The target is a phage N-6-adenine-methyltransferase from Curtobacterium.

Target sequence: MTNANTHTIKARSAQTSNGQTAPSRRGRGFTHESGPNNPNIEWYTPAAVFDALGVDFDLDPCSPGSALSNVPAVNCFTINDDGLTSPWHGMCWVNPPYDDTDAWLEKLAAHGDGIALVFARTDTKWAHKAMASADVVCFTAGRIKFINGRTGRPQGSPGAGSMFLAWGERAARVLRQADLGLCFSVLS

Starting minibinder: QSSRHLGGFKNIEALLVSARDHFEAEEDYEVVQEIAELLAGIAKDPKKREEYKKAAEEARKKVEEQAS

All structures and outcomes here were computed, and none has been checked by experiment.

The first variant, E34D, was predicted to bind more tightly than the starting design. Glu34, in the binder's second helix, had rested against the target's Gly161 and hydrogen bonded to its backbone. Asp34 kept that hydrogen bond, packed against the target's Ala120 instead, and formed a salt bridge with its Arg143. Aspartate carries the same charge on a side chain one carbon shorter, which seems to have placed it better for the arginine. This variant became the parent, the design on which further swaps were made.

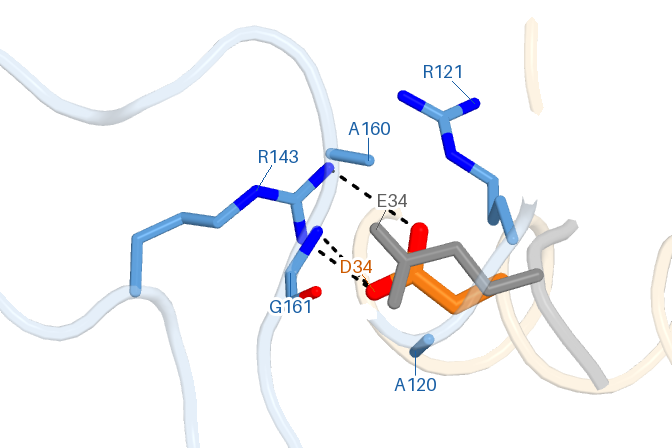
E34D, with the old side chain in gray, the new one in orange, and target residues including Ala120, Arg143 and Gly161 in blue. These views use one predicted model apiece and draw its polar contacts as dashes; the text follows the consensus of the predictions, so the two can differ.

Combining I12L with V31A weakened the modelled interaction. Ile12, in the first helix, had packed against the target's Met131, and leucine kept that contact while also reaching His128. Val31, in the second helix, had only grazed the target's Phe139, Thr140 and Gly142, and alanine made no consistent contact. Either the altered branching at 12 or the lost bulk at 31 could have been responsible, and the contacts did not settle which. Neither swap was kept.

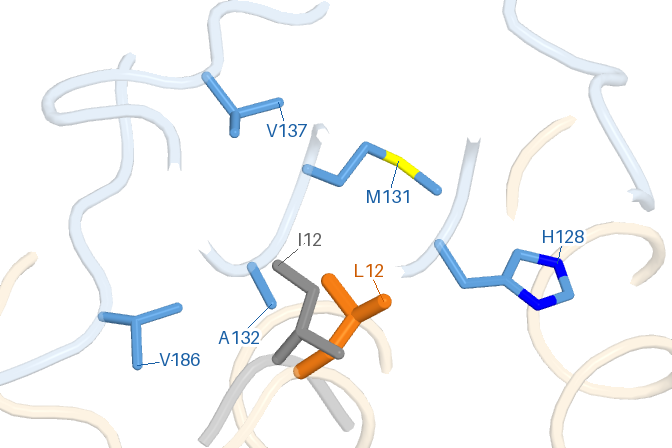
I12L beside the target's His128, Met131 and Ala132.

L6P together with L15K was predicted to impair binding severely, and the binder could no longer be placed reliably on the target. In the parent, Leu6 in the N-terminal loop formed backbone hydrogen bonds with the target's Cys183 and Ser185 and packed against Phe184. Leu15, in the first helix, lay against Phe184 and Ser185. Proline has no backbone NH to donate, and lysine would bring a charge to a hydrophobic contact, so either could plausibly have disrupted this region. The pair was dropped.

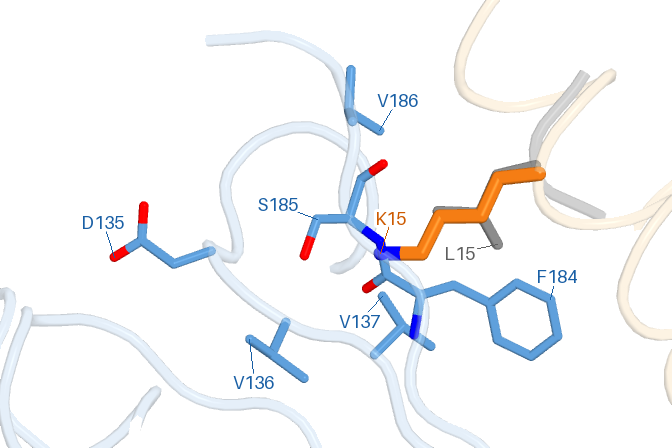
L15K laid onto the parent's pose, near the target's Phe184, Ser185 and Val186.

With I12Q, the modelled interaction became much weaker, and no dependable pose emerged. This swap came alone, so it showed that position 12 itself was sensitive. Isoleucine had offered a compact hydrocarbon surface to the target's Met131, whereas glutamine ends in an amide that needs hydrogen bonding partners. Putting that polar group against a nonpolar patch was probably costly. Ile12 stayed.

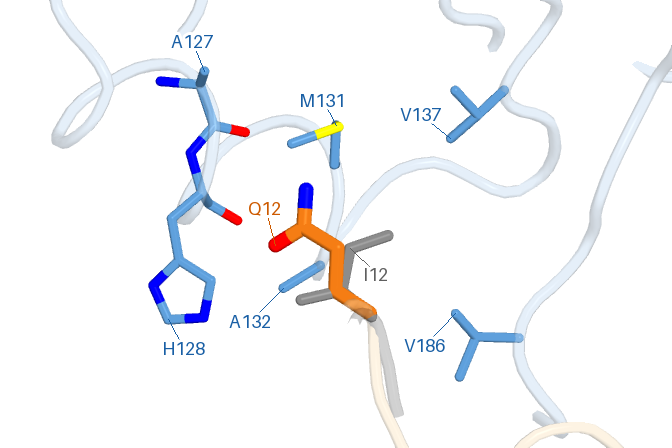
I12Q laid onto the parent's pose, with the target's His128, Met131 and Val186 nearby.

The pair D28Y and V31T was predicted to strengthen binding. Asp28, in the loop between the first two helices, had hydrogen bonded to the backbone of the target's Gly142, and tyrosine exchanged this for packing against Ala141. Threonine is about the size of valine but has a hydroxyl, and it turned the glancing contact at 31 into hydrogen bonds with the backbone of the target's Thr140 and Ala141. The binder's Phe23 also gained packing on those same residues, and Ile12 reached the target's His128. A ring and a small hydrogen bond donor appeared to suit this exposed loop, though their contributions could not be separated. Both swaps went into the new parent.

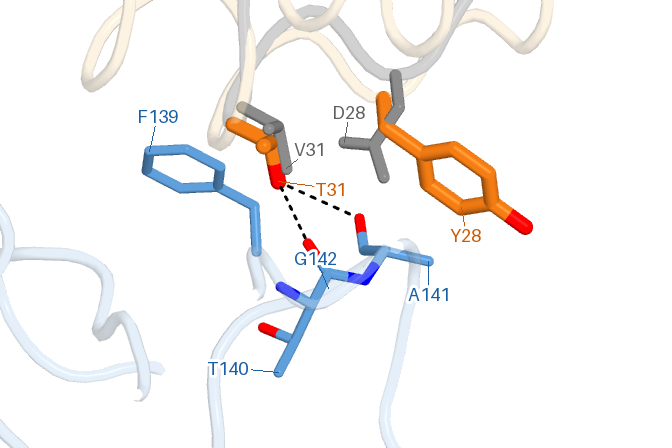
V31T and D28Y along the target's Phe139, Thr140, Ala141 and Gly142.

G8Q gave a variant predicted to bind more weakly. Gly8, in the N-terminal loop, had formed a backbone hydrogen bond with the target's Ser185, while Gln8 packed against Leu187 instead. The neighbouring backbone changed partners too: the binder's Gly7 and Phe9 gained hydrogen bonds to Ser185, and Leu6 lost its own but picked up packing on the target's Leu182. Farther away, the binder's Phe23 lost contact with Phe184, and its Gly41 lost a hydrogen bond to Thr124. Glycine allows backbone angles that other residues find difficult, and the loop may have needed that freedom. The glycine was retained.

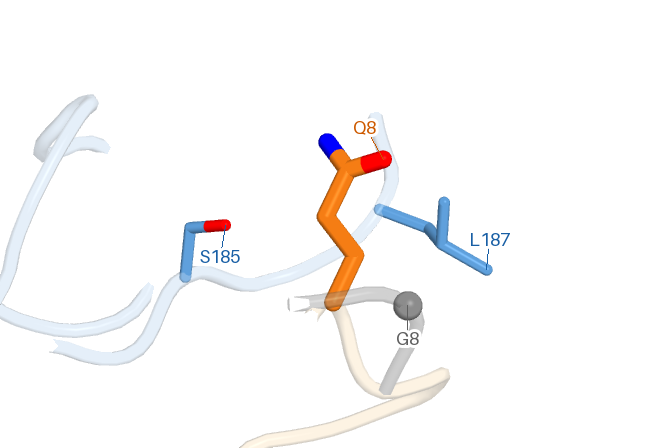
G8Q next to the target's Ser185 and Leu187.

When L38D and I42F were made together in the second helix, the modelled interaction got stronger. Leu38 had packed against the target's Ala120, Met131 and Phe139. In the variant the binder shifted, and Asp38 lay against Thr122 and Asp123, hydrogen bonding to both the side chain and the backbone of Thr122. This put it close to the like charge of Asp123. Phe42 kept the contact Ile42 had made with the target's His128 and extended to Asp123.

The first helix moved as well. Leu15 gained the target's Phe139 and Leu16 exchanged Met131 for Thr122, while Ile12 lost Ala132 and Phe23 lost Phe184. In the N-terminal loop, Phe9 gained a backbone hydrogen bond to Ser185. The new polar contacts and the broader ring may have outweighed the lost leucine packing and any repulsion, but neither swap was tested alone. This variant took over as the parent.

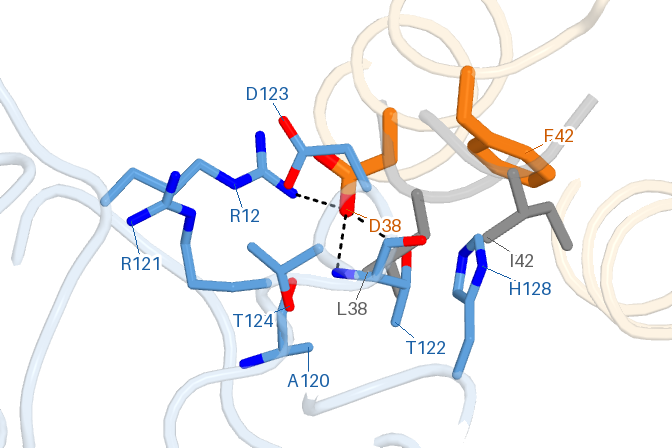
L38D and I42F facing the target's Thr122, Asp123 and His128.

I35T was predicted to weaken binding. Ile35, in the second helix, had packed against the target's Phe139 in the starting design, but in this parent it had no persistent target contact, and neither did threonine. The losses appeared elsewhere: the binder's Glu30 gave up its salt bridge with the target's Arg143, and Leu15 came away from Ser185. Isoleucine may have helped hold the binder's helices in position, something a smaller polar residue would do less well. The swap was discarded.

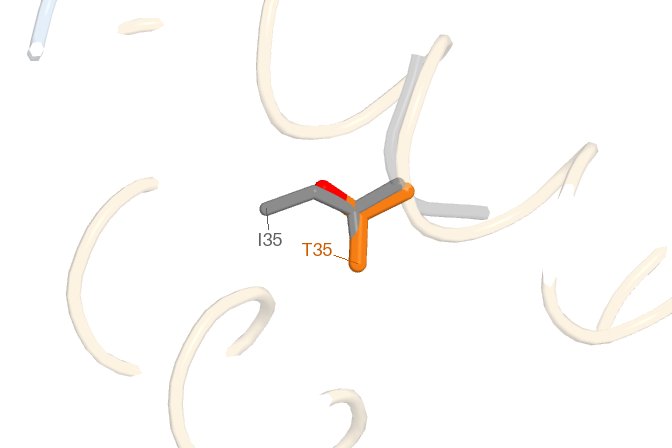
I35T, with no target residue close enough to be drawn.

F23W also produced weaker predicted binding. Phe23, in the first helix, sat against the target's Phe139, Thr140, Ala141 and Leu182. Tryptophan kept these contacts except for the one with Phe139. The N-terminal loop loosened too, with Arg4 and His5 losing contacts to the target's Cys183, and Phe9 losing its hydrogen bond to Ser185. The larger ring probably fitted less well and nudged the binder out of place, so phenylalanine was kept.

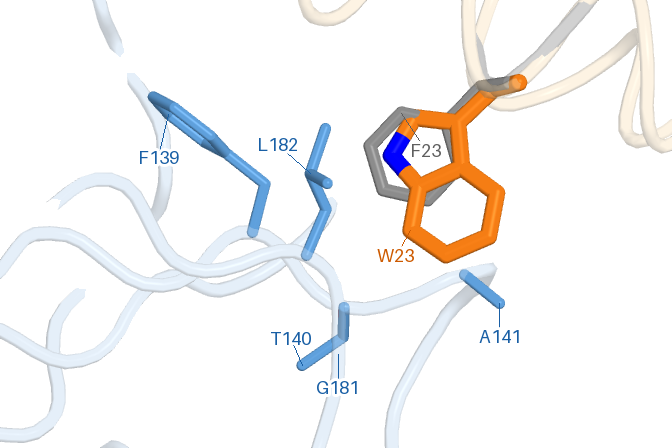
F23W among the target's Phe139, Thr140, Ala141 and Leu182.

A variant carrying I12L and I35V was predicted to bind far more weakly, and its position on the target was uncertain. The parent's Ile12 packed against the target's His128 and Met131, while Ile35 had no regular contact. Both swaps are conservative, one moving a branch and the other removing a carbon. Together with the earlier results at these positions, this suggested that the exact shape of one or both isoleucines mattered, beyond being hydrophobic. The parent was unchanged.

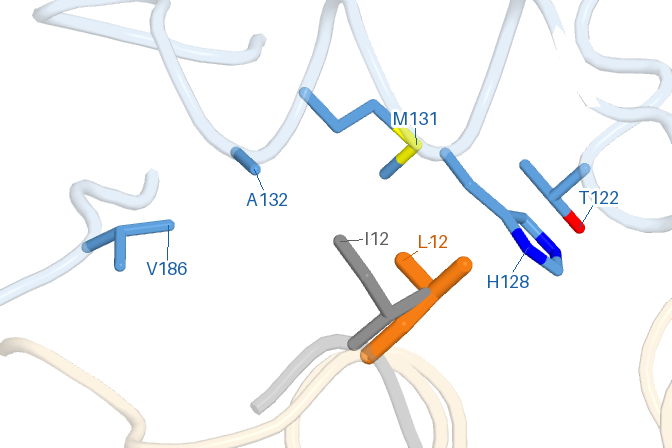
I12L near the target's Thr122, His128 and Met131.

K10W paired with D34W was predicted to impair binding. Lys10, just before the first helix, had only brushed the target's Val186 and Leu187, and tryptophan found no lasting contact there. Trp34 packed against the target's Ala120, Phe139 and Gly161, but could not keep the salt bridge that Asp34 had made with Arg143. The binder shifted, His5 lost its packing on the target's Arg176 and Cys183, and Leu6 lost its backbone hydrogen bond to Cys183. The added packing apparently did not make up for these losses, although K10W may have contributed. Both swaps were left behind.

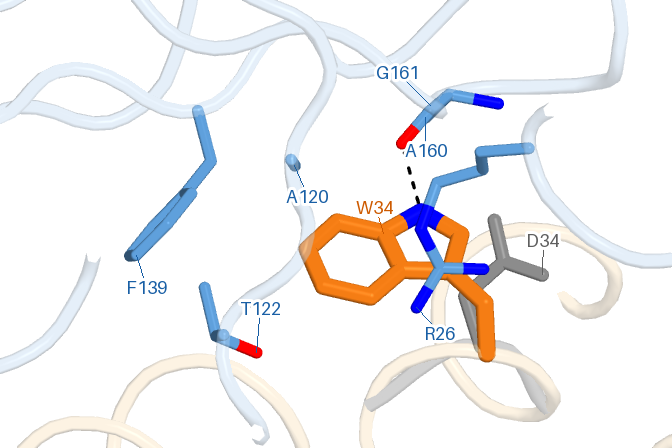
D34W near the target's Ala120, Phe139 and Gly161, with the parent laid onto the variant's pose.

The modelled interaction weakened with G7A and G8D. Ala7 preserved the backbone hydrogen bond that Gly7 made with the target's Ser185. Gly8 had been in only light contact with Ser185 and Leu187, and Asp8 packed against Leu187, much as glutamine had. The contacts gave no clear explanation. Lost glycine flexibility would fit both this variant and G8Q, but the two swaps here were not separated. Both glycines remained.

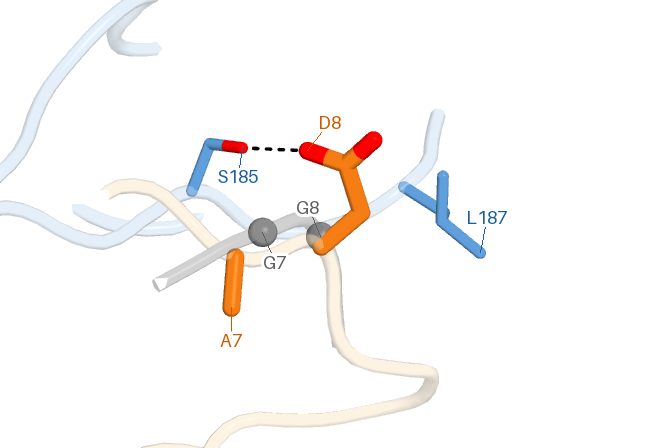
G7A and G8D alongside the target's Ser185 and Leu187.

For T31D, the prediction was weaker binding. Thr31 hydrogen bonded to the backbone of the target's Ala141, whereas aspartate bonded to that of Gly142, and the binder's Phe9 lost its hydrogen bond to Ser185. A hydroxyl can donate to a backbone carbonyl, while a charged carboxylate can only accept, so aspartate probably needed a different and less favourable arrangement. Threonine stayed in place.

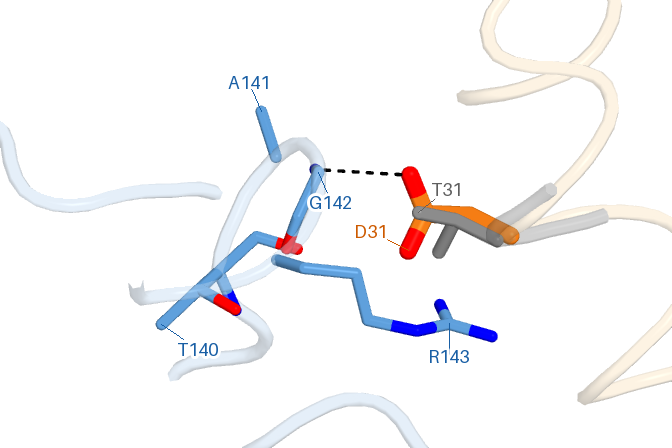
T31D by the target's Ala141, Gly142 and Arg143.

Making I12F and L15F together sharply weakened the modelled interaction and left no trustworthy pose. Ile12 had packed against the target's His128 and Met131, and Leu15 against Phe139, Phe184 and Ser185. They lie about a turn apart on the same face of the first helix. Phenylalanine preserves their hydrophobic character, but there may have been too little room for one or both rigid rings. Neither was adopted.

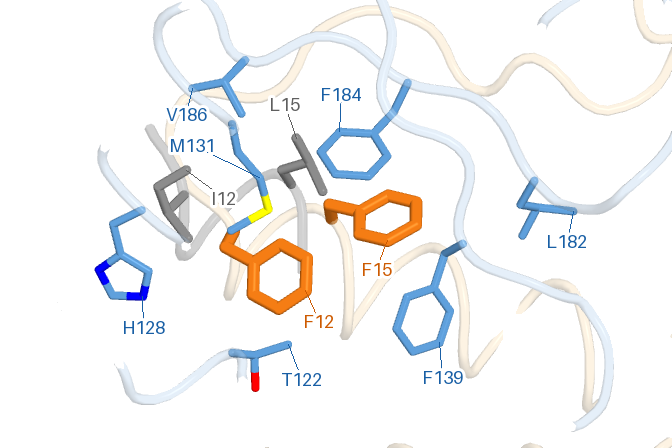
I12F and L15F with the target's His128, Met131, Phe139 and Phe184.

S3Q left predicted binding essentially unchanged. Ser3, near the binder's N-terminus, had no stable contact with the target, and the longer glutamine only just reached its Leu182. This position seemed to lie at the margin of the interface, and the parent kept its serine.

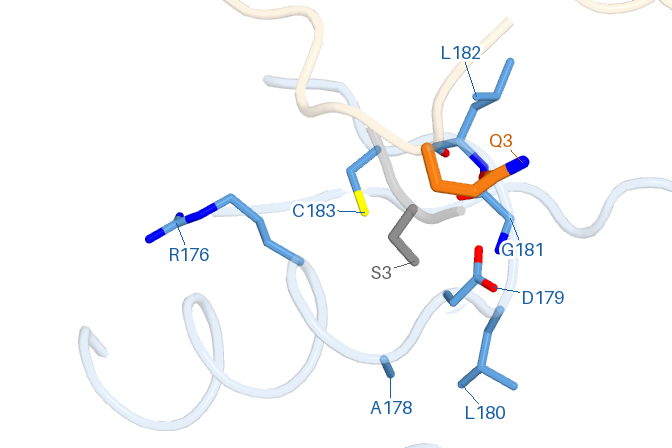
S3Q near the target's Gly181, Leu182 and Cys183.

The best design overall carried D28Y, V31T, E34D, L38D and I42F. It had a confidently modelled interface and was predicted to bind far more tightly than the starting design.

Final sequence: QSSRHLGGFKNIEALLVSARDHFEAEEYYETVQDIAEDLAGFAKDPKKREEYKKAAEEARKKVEEQAS

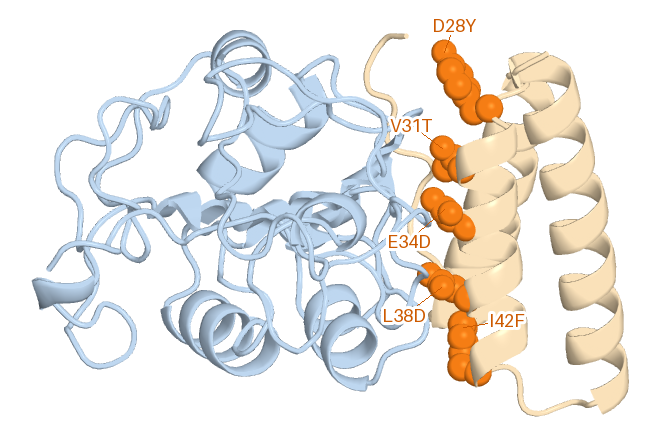
The final complex, with the target in pale blue, the binder in pale orange, and side chains that differ from the start as orange spheres.

For this target, the predictions favor a binder with a hydrophobic centre and well-placed polar contacts around it. The N-terminal loop, from Arg4 to Phe9, should lay its backbone along the target's Cys183, Ser185 and Leu187, with Gly8 and perhaps Gly7 left as glycine. The first helix needs closely fitting nonpolar side chains: Ile12 against the target's His128 and Met131, and Leu15, Leu16, Ala19 and Phe23 over the surface around Phe139, Leu182 and Phe184. Ile35 is worth keeping even without a direct contact.

Around that centre, the favored design had Tyr28 and the hydroxyl of Thr31 at the target's Ala141, acidic Glu30 and Asp34 at Arg143, and the combination of Asp38 and Phe42 at Thr122, Asp123 and His128. The predictions argue against glutamine at 12, tryptophan at 23, aspartate at 31 and threonine at 35. Proline at 6, lysine at 15, leucine at 12 and aromatic rings at 12, 15 or 34 also call for caution, though each was seen only alongside another swap.